# Minibinder design against an Erythrobacteraceae CHRD domain-containing protein

Target, a CHRD domain-containing protein from Erythrobacteraceae (possibly one domain of it): MIIRSLTSLAALSSLAACSTIDSDTVGFVEATYDAELNGASVVGTGDPDGTAVAQVTVTRDTDAVCYNVWNVRNIGAATGAHIHRGVAGQNGPVVAALEGAEGQGWNGCVERTGLADEILTSGPQQYYVQVHTSDYPNGAIRGQLSID

Starting binder: DDEIERFARRLARRAFDAFLRWRRRNNNDDDDDDGSGSMAREFHALMSIAQSYYREYFSSFSSSSSISSAEERRAQKLLFRYAHRLFVRDRRQ

All structures and outcomes here are computed, and none has been tested by experiment.

## 1. Mutant S36->A

The substitution removes a hydroxyl from a loop of the starting binder. That design has no reliably modelled position on the target, so S36 has no known partner.

Predicted affinity stays about the same. The mutant's placement is just as uncertain, and the starting design remains the current lead.

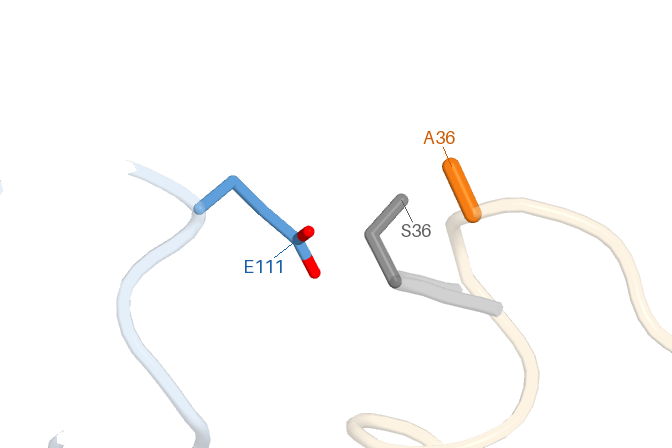
Binder substitution S36->A near target E111, with the old side chain gray, the new one orange and target residues blue. Dashes in these pictures mark polar contacts in a single prediction; a bond that most other predictions lack is treated as absent in the text.

## 2. Mutant M47->R, R81->E

One substitution adds a positive charge to binder helix 2, and the other reverses a charge on helix 3. Neither old residue has dependable contacts.

Predicted affinity decreases, and the pair is dropped. With the binding mode still unresolved, contacts cannot explain the loss or assign it to either substitution.

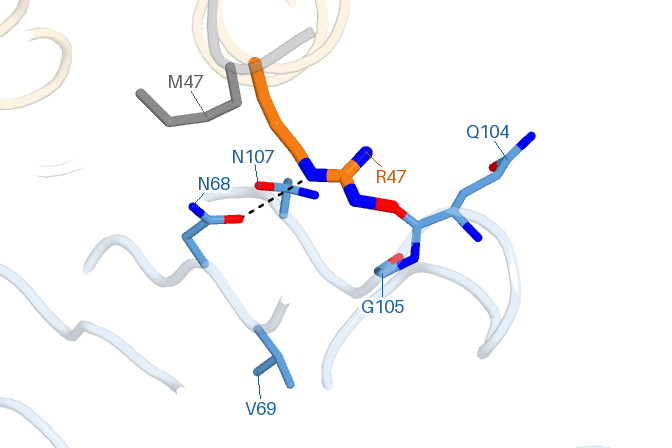
Binder M47->R with target N68, V69, Q104, G105 and N107.

## 3. Mutant H44->S, R73->L

A small hydroxyl side chain replaces a ring on helix 2, and a hydrophobic one replaces a charge on helix 3. What H44 and R73 touch in the current lead is unknown.

Predicted affinity increases, making this the current lead. The binder now settles on the target: S44 rests against target N107 and hydrogen bonds to its backbone, while L73 grazes target V53. Shorter side chains may let the helices approach more closely, though the two effects cannot be separated.

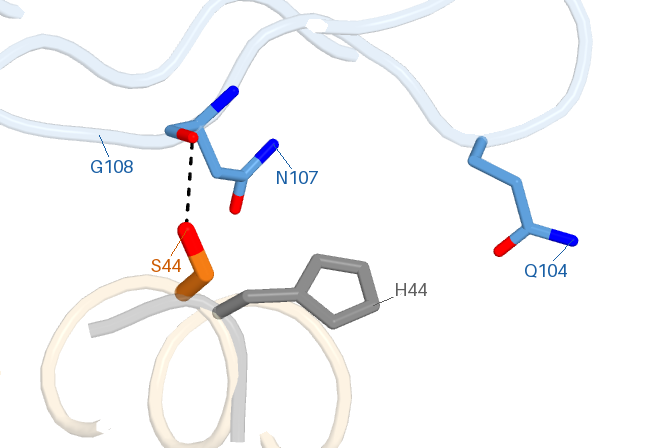
Binder H44->S with target Q104, N107 and G108.

## 4. Mutant A40->S

This adds a hydroxyl to binder A40, on helix 2, which makes only light contact with target G108 and C109.

The result is a large increase in predicted affinity, and S40 joins the current lead. It packs against both residues and hydrogen bonds to the C109 backbone. Glycine leaves the target strand exposed here, and serine is probably small enough to sit close while anchoring the helix with that bond.

Helix 3 adjusts too. Binder Q76 gains a hydrogen bond to target W70, and binder K77 takes over from R81 in the salt bridge with target D34.

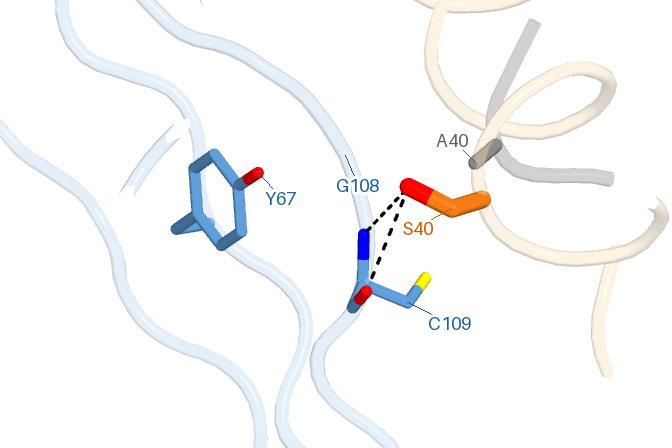
Binder A40->S with target Y67, G108 and C109.

## 5. Mutant M39->I

Binder M39, on helix 2, lies against target A64, C109 and E111. Isoleucine is also hydrophobic, but shorter and branched.

There is no appreciable change in predicted affinity, so M39 stays. I39 keeps C109 and E111 but no longer reaches A64. Elsewhere, binder Q51 gains a hydrogen bond to target N68, and binder V88 leaves target F28. The A64 contact appears dispensable.

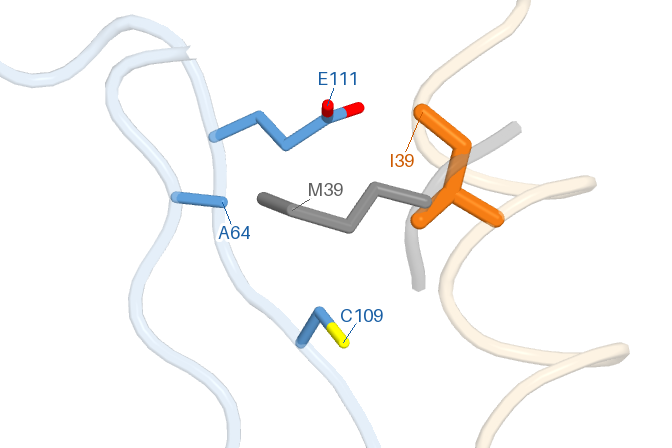
Binder M39->I with target A64, C109 and E111.

## 6. Mutant Q76->N

On helix 3, binder Q76 packs against target W70 and hydrogen bonds to W70 and N71. Asparagine shortens its reach by one carbon.

Predicted affinity holds level, and the current lead is retained. N76 still touches W70 but makes neither hydrogen bond. Binder S44 also loses its bond to target N107. New contacts, including binder F43 with target Y67 and binder L73 with W70, may compensate.

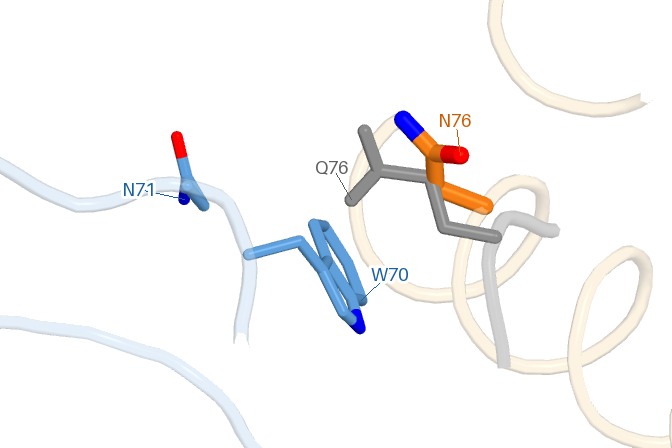
Binder Q76->N with target W70 and N71.

## 7. Mutant K77->Q, F80->Y

Both binder residues sit on helix 3 against target W70. K77 also forms a salt bridge with target D34 and a backbone hydrogen bond with target Q55.

The pair leaves predicted affinity essentially unchanged and is not kept. Q77 preserves the packing and the Q55 bond without the salt bridge, and Y80 still meets W70. This suggests that the charge at 77 is not essential.

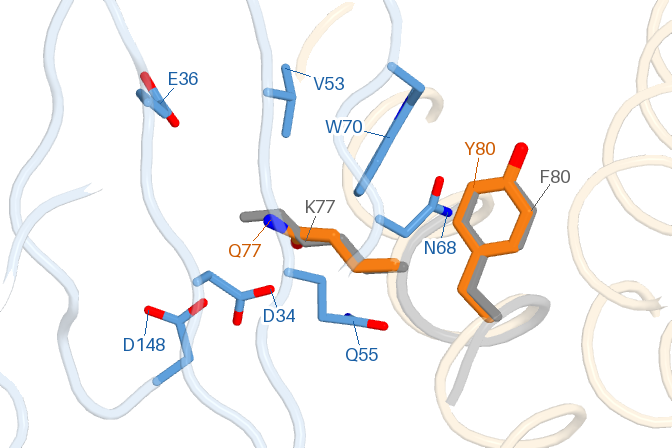
Binder K77->Q and F80->Y with target D34, E36, V53, Q55, N68, W70 and D148.

## 8. Mutant F80->R

The ring of binder F80, which lies against target W70, gives way to a long, positively charged side chain.

Predicted affinity is similar, so F80 remains. R80 packs against target W70 and N68. Binder F43 also reaches N68, while binder S44 loses its hydrogen bond to target N107. Arginine's carbon chain and flat tip can both lie against an aromatic ring, which may be why it can stand in for phenylalanine.

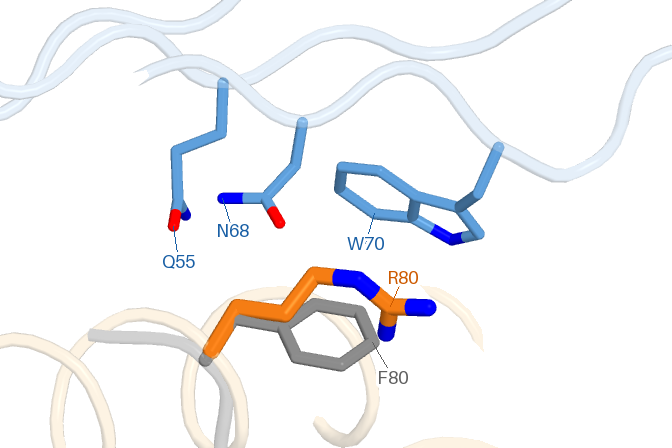
Binder F80->R with target Q55, N68 and W70.

## 9. Mutant M39->A, F43->Y

On helix 2, binder M39 covers target A64, C109 and E111, and F43 covers target C66, G108 and C109. The first is cut back and the second gains a hydroxyl.

Little happens to predicted affinity, and neither substitution is carried forward. A39 only brushes E111, while Y43 keeps the ring's contacts. Hydrogen bonds appear from binder Q51 to target N68 and from binder H84 to target E30. Either M39's packing contributes little or these changes offset its loss.

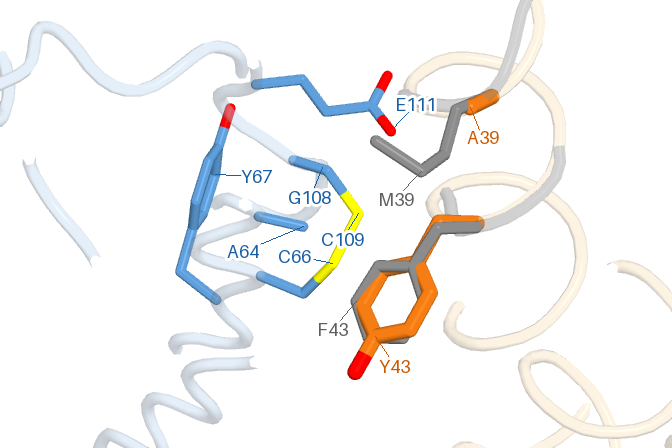
Binder M39->A and F43->Y with target A64, C66, Y67, G108, C109 and E111.

## 10. Mutant S48->T

Binder S48, on helix 2, just reaches target N107. Threonine adds a methyl group.

Predicted affinity is unmoved, and S48 stays. T48 makes the same faint contact, as might be expected at the edge of an interface.

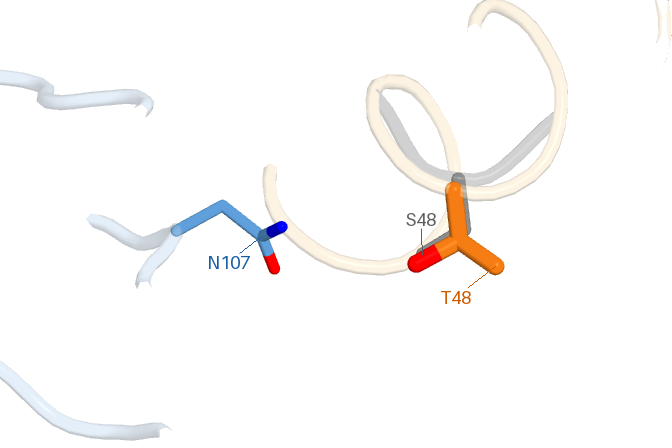
Binder S48->T with target N107.

## 11. Mutant H84->N

Binder H84, on helix 3, hydrogen bonds to target T57 and packs against T57 and C66. Asparagine offers similar polar groups in less space.

Predicted affinity increases, and this mutant becomes the current lead. N84 keeps both interactions with T57 and gives up C66. Binder F43 now reaches target Y67. Binder R81 hydrogen bonds to the target T32 backbone and reclaims the D34 salt bridge from K77, while binder V88 leaves target F28. The smaller residue plausibly helps by letting its neighbors seat better.

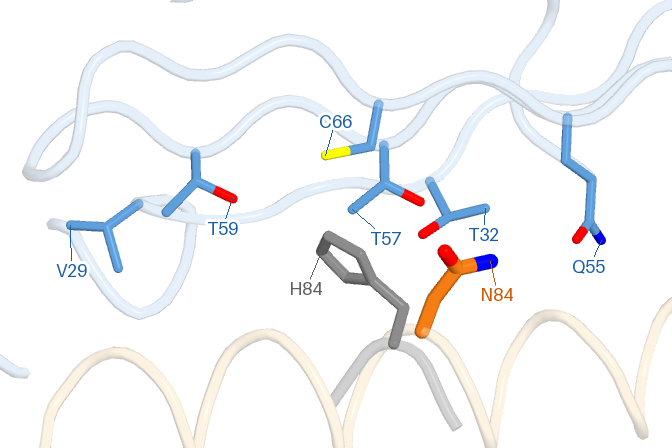
Binder H84->N with target V29, T32, Q55, T57, T59 and C66.

## 12. Mutant M39->I, Q51->H

Both substitutions fall on helix 2, where binder M39 contacts target A64, C109 and E111, and Q51 skims target W70 and Q104.

Predicted affinity neither rises nor falls appreciably, so the current lead stands. I39 loses A64, and H51 has no persistent partner. Both lost contacts seem peripheral.

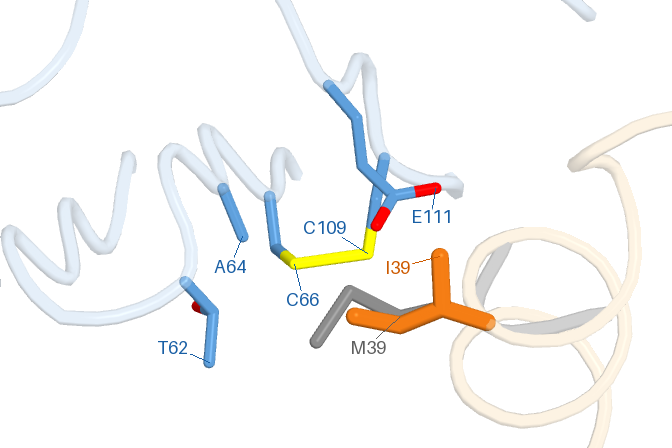
Binder M39->I with target T62, A64, C66, C109 and E111.

## 13. Mutant S36->P, Q51->H

Proline stiffens the binder loop where S36 lightly touches target E111. Histidine replaces Q51, with its faint contacts to target W70 and Q104.

This pair makes no real difference to predicted affinity and is set aside. Neither new residue holds a steady contact, and binder R92 loses its salt bridge with target E30. That bridge alone does not appear decisive.

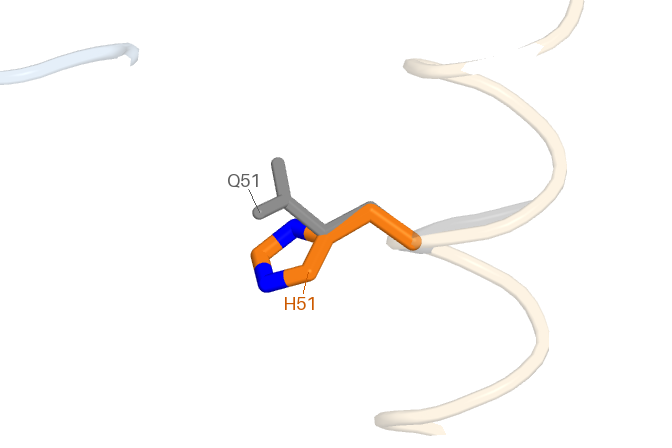
Binder Q51->H, with the old binder laid onto the new pose and no target residue close enough to draw.

## 14. Mutant F80->W

Binder F80, resting against target W70, is enlarged to a fused double ring.

Predicted affinity decreases, and F80 is retained. W80 still meets W70, but binder F43 loses target Y67 and binder R81 loses its bond to the target T32 backbone. Binder S44 trades packing against target N107 for a bond to its backbone. Since tyrosine and flexible arginine are tolerated at 80, tryptophan's rigid width may be nudging the helices out of place.

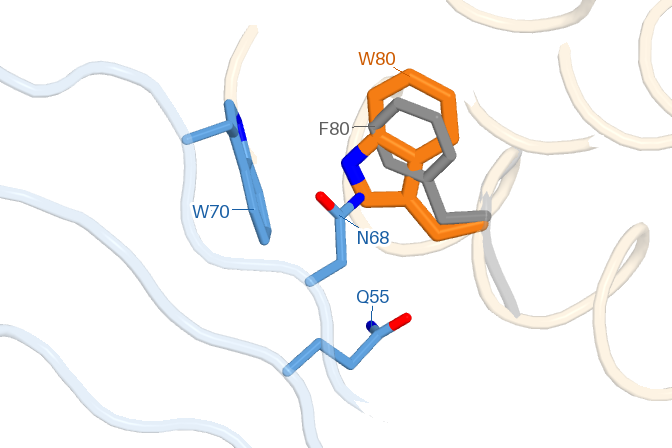
Binder F80->W with target Q55, N68 and W70, the old binder laid onto the new pose.

## 15. Mutant S40->V, R92->F

Binder S40 packs against target G108 and C109 and hydrogen bonds to the C109 backbone. R92, near the end of helix 3, forms salt bridges with target E30 and D61. Both become hydrophobic.

Predicted affinity decreases sharply, and the mutant is discarded. V40 touches only C109, without the hydrogen bond, and F92 rests on target T62 with neither salt bridge. Binder F43, S44 and R81 lose contacts too, while S36 and V88 gain some packing.

Mutant 4 suggests that losing the serine hydroxyl is costly, and branched valine may also crowd the strand. The lost charge at 92 could matter as well, so neither substitution can take the blame alone.

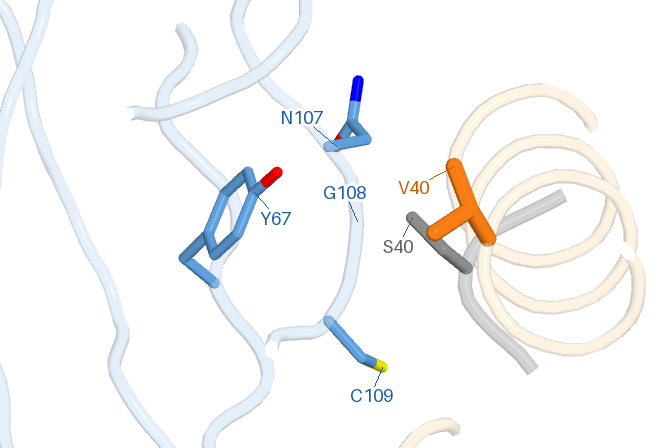
Binder S40->V with target Y67, N107, G108 and C109.

## 16. Mutant M39->I

This substitution is now made alone in the lead containing N84, where binder M39 still contacts target A64, C109 and E111.

Predicted affinity remains comparable, and M39 is kept. I39 retains C109 and E111 and loses A64, again suggesting that methionine's extra reach adds little.

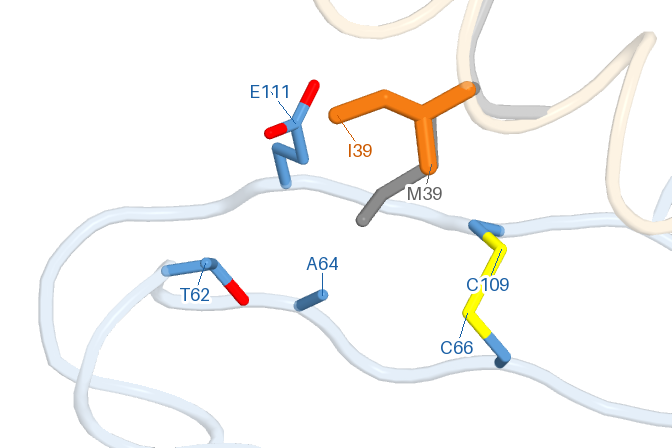
Binder M39->I with target T62, A64, C66, C109 and E111.

## What this target wants from a binder

The best design is mutant 11, which carries A40->S, H44->S, R73->L and H84->N. Its predicted affinity is far higher than that of the starting binder, and its interface is modelled with confidence.

Final binder: DDEIERFARRLARRAFDAFLRWRRRNNNDDDDDDGSGSMSREFSALMSIAQSYYREYFSSFSSSSSISSAEELRAQKLLFRYANRLFVRDRRQ

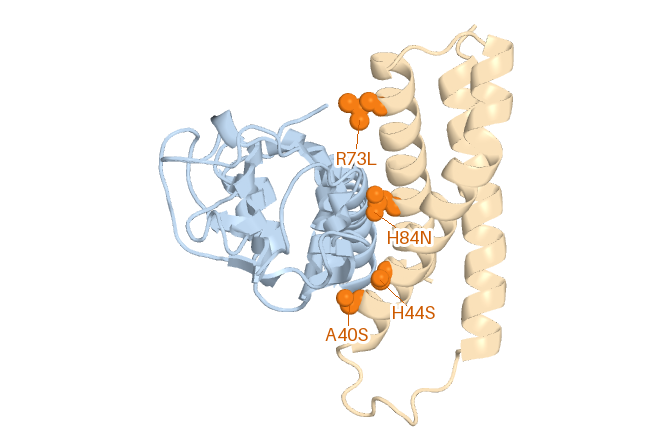
The final complex, with the target pale blue, the binder pale orange and side chains that differ from the start as orange spheres.

On binder helix 2, the predictions favor small polar residues facing target N107 to C109. S40, bonded to the C109 backbone, has the strongest support. S44 bonds to N107, though its benefit is seen only together with L73. Beside them, an aromatic ring at binder 43 covers target C66, Y67, G108 and C109, and binder M47 lies against target N68 and N107.

On helix 3, binder L73 meets target V53, while Q76, K77 and F80 gather around target W70. Position 80 accepts a single ring or arginine, and compact, polar N84 is preferred to histidine against target T57. The binder's positive charges complement the acidic surface: K77 pairs with target E36, R81 with D34, R89 with E30, and R92 with E30 and D61.

Binder positions 36, 39, 48 and 51 tolerate the substitutions tried, as do 76 and 77. The predictions argue against tryptophan at 80, against S40->V combined with R92->F and, less securely, against M47->R combined with R81->E. Overall they favor a close fit with small hydrogen-bonding side chains over added bulk.